Recognition of a RelE/ParE Family Toxin by a Helical Minibinder

A phenylalanine on a helix, with arginines close by, is the landmark of this site on a type II toxin-antitoxin system RelE/ParE family toxin from Pseudomonadota. From it, a nonpolar surface runs between a strand and another helix to a loop near the N terminus.

Target sequence: MKAGATIWAVRVTNTARDDFRCIIGWSALQFGKRQARIDADTLSAAVQELMAGPTLCGVQARDDIAAGILTLHVARNGRTGRHFVMFQVAQQHRHVIDVLRILHEAMDLPRHMSSFMRDA

Starting binder, 90 residues: NNLSPAGGPMLAAIGKKLMAKILESDDPETREKLEKAYEKLIELLRAFLSGASEEEIEKKIEELRKALEEVDPELAEEVISKVEQYISSQ

In silico complex, binder last:
């Protein structure tokens, strides 16, 4: 069996899209539009790399969060960042990945996922 | 038949701008069109890697182009150019 020959479709949930937009919006406020664009490129590049499938180098199993949960940290291929992409393999479709969340590496994932969007 | 590019940086780069547009979209109609275009991209790439005929590949390229042009003709040209470069490099 030859790795990397299969193309995986990457689907993004509404929640993950909202995570992305929130992260980029906060980046623009904190660091300006140029850095926000760089961060957007970094996050979208990581999401798109999942086209290679769940065995992509850098993917970690996170069954401690819930069965079947996987993560990919966005700091890869020379890019920097402090987020990871949380995803799973779709159960009812062949070679489909569902991106569930995009979260900061410092977050306690099981406990604080719903509070990510709140202003402090 | 090239085994190494399927998961490599070149393949990942092909849909990056389209994925960024999907992630940034706040209009449901535009997002639906972008997602349909992304499905056409995946179908095209799968067909190519599985050895589909040149006629089938050309047909799927045109399907992708049409889907993208409904959203953004500049995006269509950029994505199609990257796809054609990838195909020709194999």
């Amino acid at each position: 069996m030859k790795a990397g020959a299969t193309i995986w479709a990457v689907r993004v949930t509404n929640t993950a899209r909202d995570d992305f937009r929130c992260i980029i919006g906060w980046s623009a406020l904190q660091f300006g539009k140029r850095q926000a664009r760089i961060d957007a490129d970094t996050l979208s590049a990581a999401v798109q790399e999942l086209m290679a499938g769940p065995t992509l180098c850098g993917v970690q199993a996170r069954d401690d969060i819930a069965a079947g949960i996987l993560t990919l940290h966005v700091a890869r291929n020379g890019r920097t960042g402090r987020h990871f992409v949380m995803f799973q393999v779709a159960q009812q479709h062949r070679h489909v990945i569902d991106v569930l969340r995009i979260l900061h590496e410092a977050m306690d994932l099981p406990r604080h996922m719903s509070s990510f969007m709140r202003d402090a | 038949n090239n085994l190494s590019p399927a998961g490599g940086p070149m393949l990942a780069a092909i849909g990056k701008k389209l994925m960024a547009k999907i992630l940034e979209s706040d209009d449901p109609e535009t997002r639906e069109k972008l997602e349909k275009a992304y499905e056409k991209l995946i179908e095209l790439l799968r067909a190519f890697l599985s050895g589909a005929s040149e006629e089938e590949i050309e047909k799927k390229i045109e399907e992708l182009r049409k889907a993208l042009e409904e959203v953004d003709p500049e995006l269509a040209e950029e994505v199609i150019s990257k796809v054609e470069q990838y195909i020709s490099s194999q």

All structures and outcomes described here are computed predictions, untested by measurement.

At the start, the binder's first helix presents L11, M19 and L23 to the surface stretching from target I7 to F20. Its second helix brings Y38 to target V10 and gathers I42, L45, R46 and L49 around target I7.

(1) According to the structural model, G15H greatly decreases binding relative to the starting design. The glycine, in the first helix, only grazes target Q48. Histidine presses against target Q48 and M51, while binder A12 and K16 lose touch with target E49 and A45. The helices probably lie too close here to admit a ring.

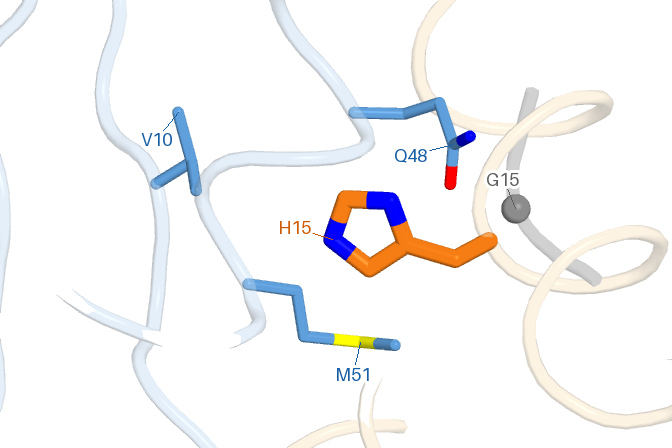
G15H beside target V10, Q48 and M51, with the old side chain gray, the new one orange and target residues blue. Here and below, any dashes link polar atoms that lie close in one sampled model; the discussion ignores those that don't recur across predictions.

(2) With Y38W in place, the binder is predicted to underperform the starting design. Tryptophan keeps tyrosine's contact with target V10, hydrogen bonds to its backbone and reaches target M51. Binder L11, however, loses M51, so the larger ring may gain its contacts at a neighbor's expense.

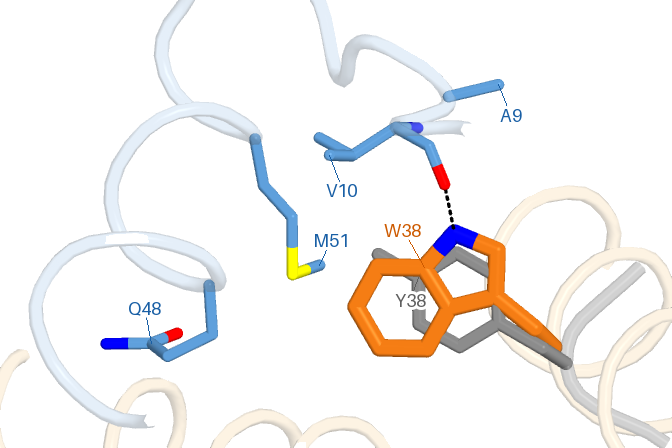
Y38W with target A9, V10, Q48 and M51.

(3) Introducing Y38R should make predicted binding much weaker. The mutant has no reliable placement on the target. A flexible, charged side chain is plausibly a poor replacement for a ring lying against nonpolar target V10.

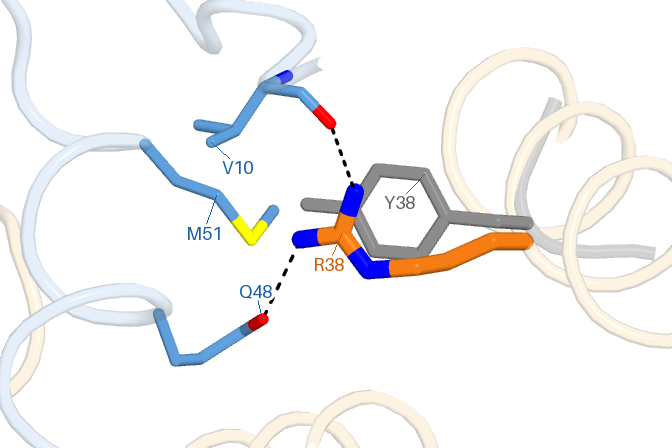
Y38R near target V10, Q48 and M51.

(4) On this prediction, A12P/M19R/R31A would make binding far weaker. Beforehand, binder A12 meets target E49, M19 meets target V10, V12 and V47, and R31 lies near the like charge of target R17. Afterward, no dependable complex emerges. Proline may distort the helix, and arginine may resist burial among valines, but their effects cannot be separated.

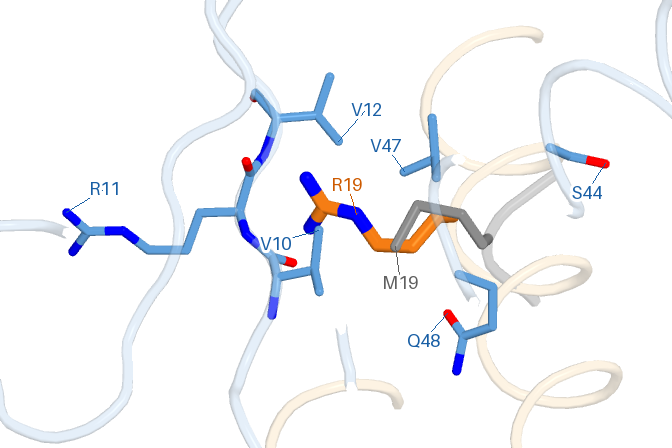
M19R, with the mutant laid onto the earlier pose, among target V10, V12, V47 and Q48.

(5) Our model suggests that L23F greatly enhances recognition of the target. Leucine, near the end of the first helix, touches target V12, F20 and S44. Phenylalanine keeps V12 and F20 and extends to target A16, R17, V47 and I102, apparently filling a pocket that leucine leaves partly empty. Binder K16 also gains a salt bridge to target D41. This mutant becomes the best design so far and the basis for comparison.

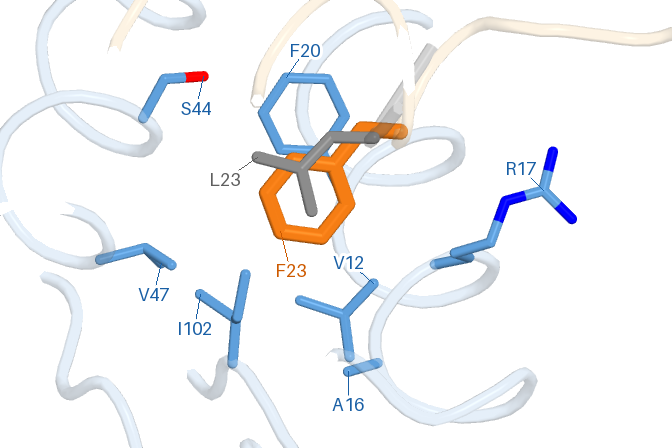
L23F among target V12, A16, R17, F20, S44, V47 and I102.

(6) According to the model, I42A sharply decreases binding. The isoleucine, in the second helix, spans target I7, A9 and M51, whereas alanine reaches only A9. Binder L11 and A12 lose contacts too, suggesting that, with these neighbors, shortening the side chain unsettles the first helix as well.

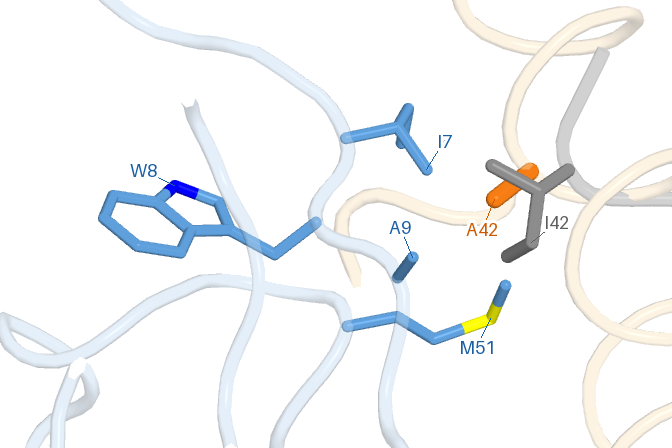
I42A with target I7, W8, A9 and M51.

(7) With K16G in place, the modelled binder falls far short of the best design so far. Lysine lies along target S44 and A45 and pairs with D41, while glycine merely brushes target S44 and Q48. Binder Y38 also loses target V10. In this setting, nothing seems to make up for the missing salt bridge and packing.

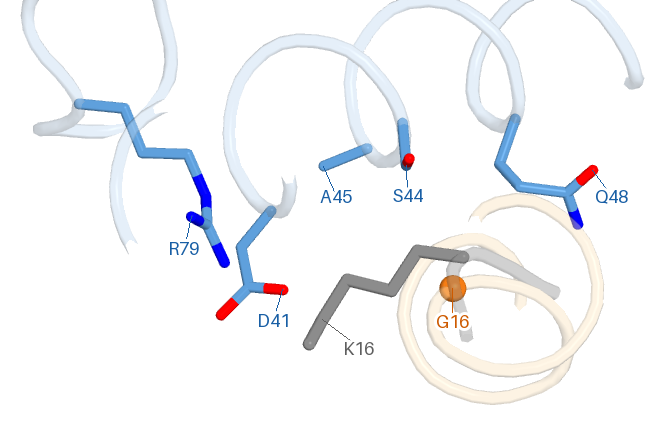
K16G with target D41, S44, A45, Q48 and R79.

(8) Adding F23D/I42R/R46E is expected to make binding much weaker. The substitutions remove the ring beside target F20, the isoleucine against target M51, and the arginine that hydrogen bonds to the backbone of target I7 and H95. The model cannot place the mutant with confidence. Charges facing nonpolar surfaces are a likely cause, though no substitution can be singled out.

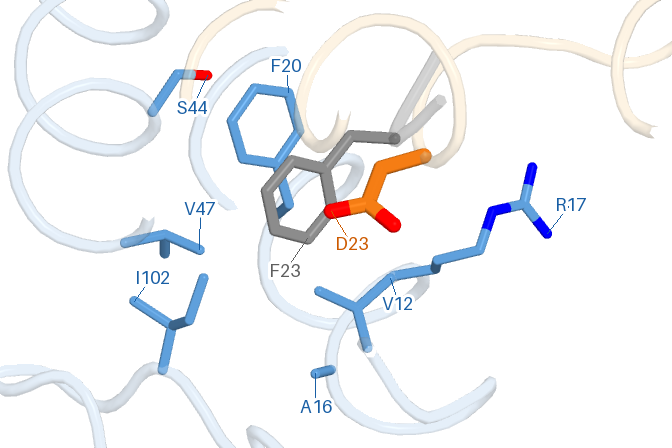
F23D, with the mutant laid onto the earlier pose, among target V12, R17, F20, V47 and I102.

(9) On this prediction, D26Y would make binding far weaker. Aspartate, in the loop between the first two helices, forms a salt bridge with target R21. Tyrosine still rests against that arginine, which suggests that the complementary charge matters more than contact alone.

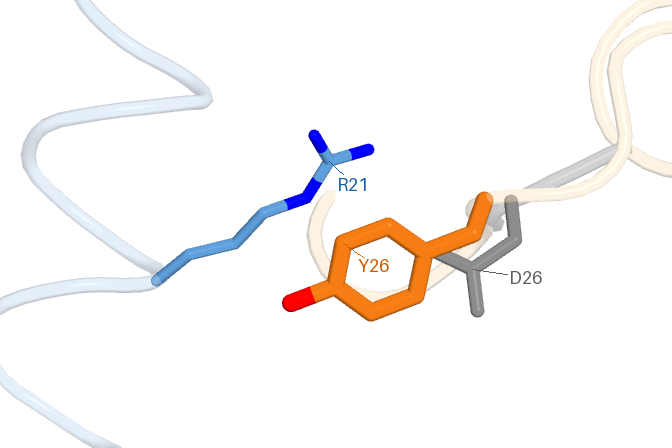
D26Y beside target R21.

(10) Our model suggests that M19F strongly hinders recognition. Methionine lies against target V12, V47 and Q48. Phenylalanine exchanges V12 for V10, and binder E24 loses target F20. A flexible chain probably follows this surface better than a rigid ring, even though a ring suits position 23, one turn away.

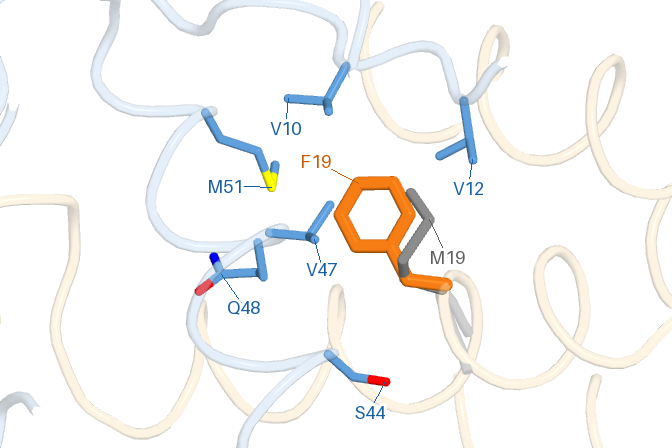
M19F among target V10, V12, V47 and Q48.

(11) According to the structural model, I42R greatly decreases binding. Arginine retains isoleucine's contacts with target I7, A9 and M51 and adds a hydrogen bond to the I7 backbone, so its own contacts do not explain the drop. The cost may lie in burying a charge, or in the contacts lost by binder L11 and A12.

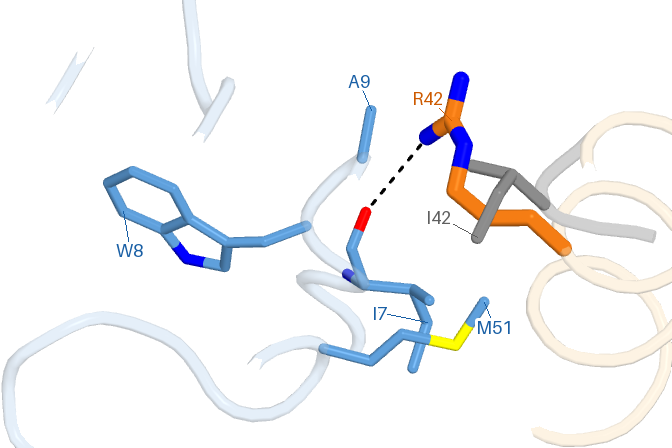
I42R with target I7, W8, A9 and M51.

(12) With A12P/I42E/R46E in place, the binder is predicted to fall far behind the best design so far. Binder A12 originally sits against target A45, Q48 and E49, while I42 and R46 hold target I7. No convincing bound arrangement survives. Helix distortion, a buried carboxylate and the loss of arginine's hydrogen bond donors could each contribute.

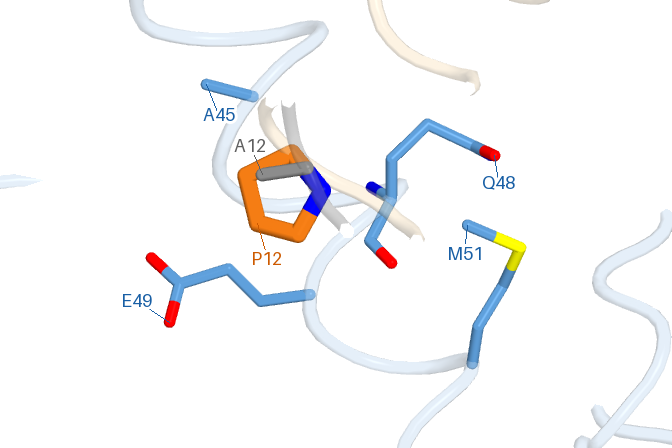
A12P, with the mutant laid onto the earlier pose, near target A45, Q48, E49 and M51.

(13) Adding K16G/Y38Q/I42A should make predicted binding tighter. Glutamine gives up tyrosine's contacts with target V10 but keeps a hydrogen bond to target Q48, while G16 and A42 scarcely reach the target. The binder's G15 backbone now hydrogen bonds to Q48, its K17 takes over the salt bridge to target D41, and its M19 meets target S44. K16G and I42A are each very unfavorable alone, so their effects depend on context: the smaller side chains together may let the helices settle differently. All three substitutions are carried forward, with F23, as the best design so far.

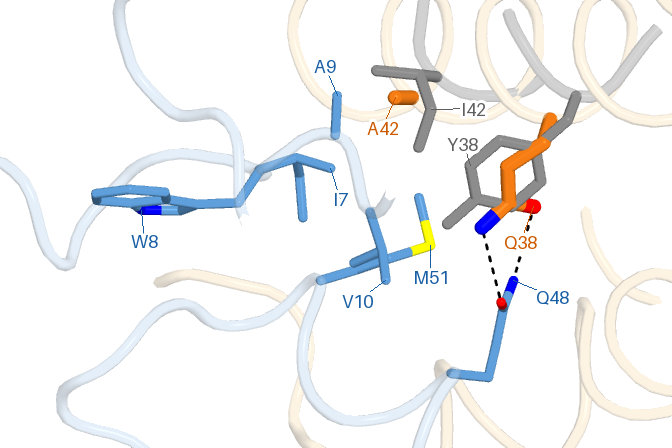
Y38Q and I42A with target I7, W8, A9, V10, Q48 and M51.

(14) On this prediction, S25D would leave binding about the same. Either residue in this binder loop hydrogen bonds to target R17 through the backbone, which probably explains why the added negative charge brings no clear benefit.

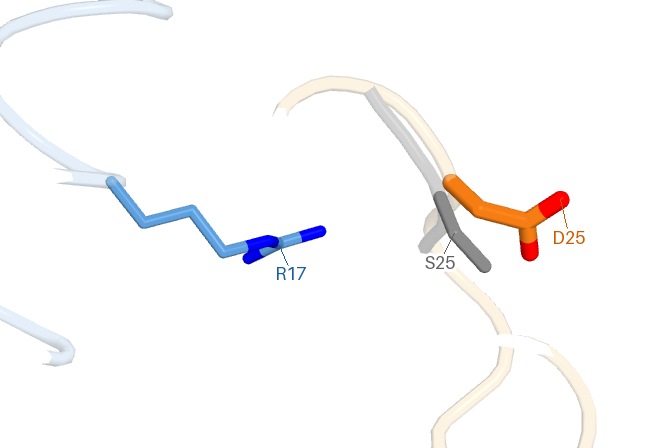
S25D beside target R17.

(15) Our model suggests that L11V/T30I/S50E hinders recognition. Valine keeps leucine's contact with target M51 but trades target A52 for E49, and the salt bridge from binder K17 to target D41 disappears. Binder positions 30 and 50 make no lasting target contact before or after. The shorter valine, less suited to a helix, is a plausible cause but is not tested alone.

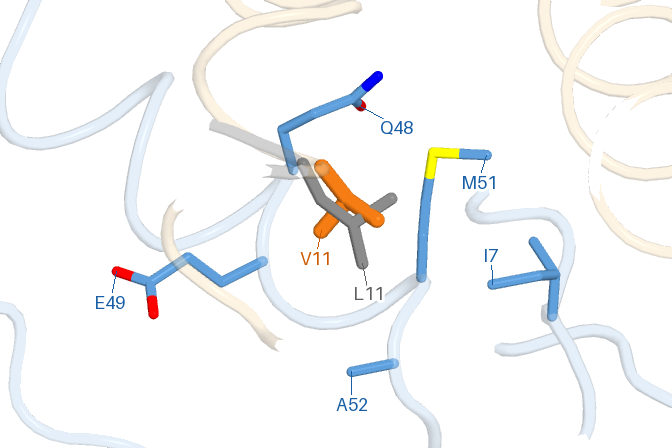
L11V with target I7, Q48, E49, M51 and A52.

(16) According to the model, A13L leaves binding essentially unaffected. Although the position belongs to the first helix, neither side chain steadily engages the target, so the added nonpolar surface presumably finds no partner.

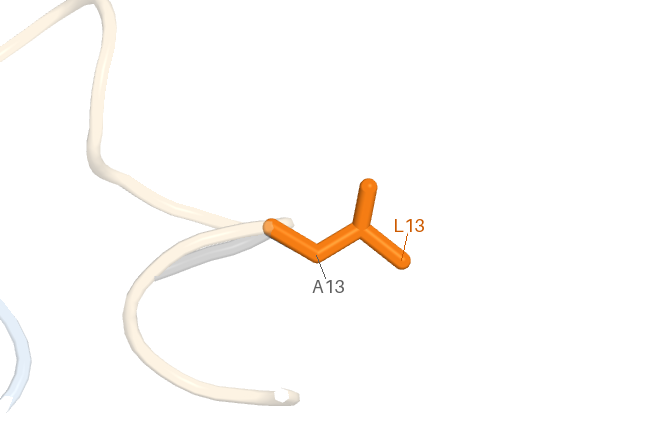
A13L, with no target residue close enough to be drawn.

(17) With S50E in place, the modelled binder appears to match the best design so far. Neither serine nor glutamate at this second-helix position keeps contact with the target. This points toward L11V, T30I or the combination as the source of the loss in mutant 15.

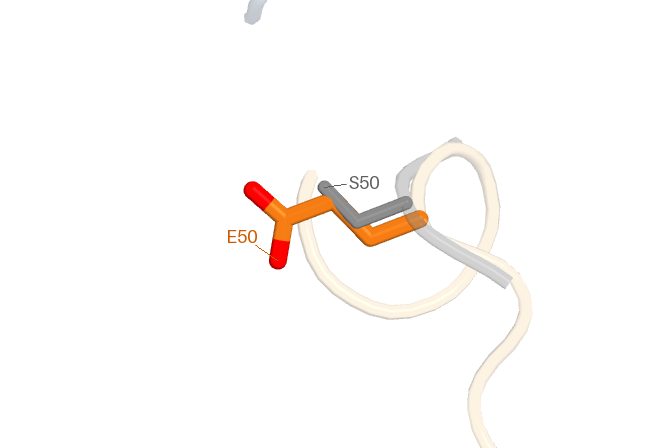
S50E, with no target residue near enough to be drawn.

(18) Adding F23L/Q38Y/A42I is expected to make binding much weaker. The binder adopts a different pose: L23 leaves the pocket at target F20 for target H104 and A106, Y38 exchanges target Q48 for D19, C22 and M107, and I42 meets target D18. This mutant is simply the starting design with K16G, which reinforces the inference that glycine there needs suitable partners.

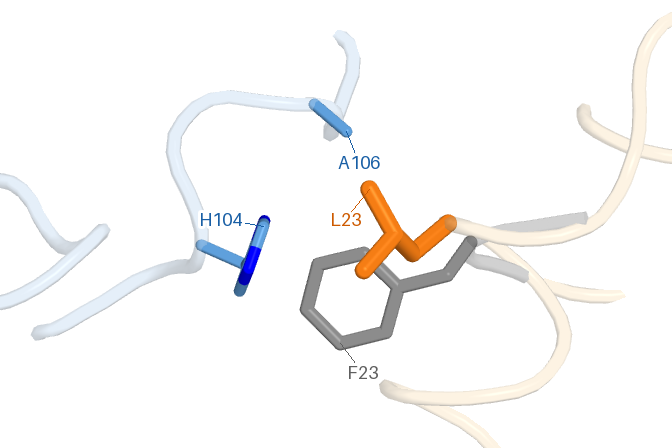
F23L, with the old binder laid onto the new pose, near target H104 and A106.

The best design overall is mutant 13, which carries K16G/L23F/Y38Q/I42A. It is predicted to bind far better than the starting design, through a confidently modelled interface.

Final sequence: NNLSPAGGPMLAAIGGKLMAKIFESDDPETREKLEKAQEKLAELLRAFLSGASEEEIEKKIEELRKALEEVDPELAEEVISKVEQYISSQ

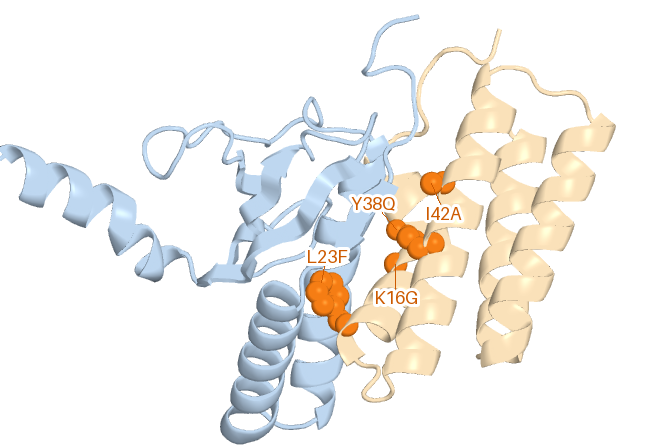
The final complex, with the target pale blue, the binder pale orange and side chains that differ from the start as orange spheres.

The predictions favor, most clearly, phenylalanine at binder position 23, in the pocket lined by target V12, F20, V47 and I102. They also favor flexible methionine at 19, glycine at 15 against target Q48, and an acidic side chain at 26 for target R21. In the final model, binder L11 covers target M51, binder L45, R46 and L49 hold target I7, and binder K17 and E24 pair with target D41 and R37.

Glycine at 16, glutamine at 38 and alanine at 42 are favored as a set, while positions 13, 25 and 50 tolerate the substitutions tried. The predictions discourage rings at 15, 19 and 26, tryptophan or arginine at 38, charges facing the nonpolar surface, and trimming 16 or 42 in isolation.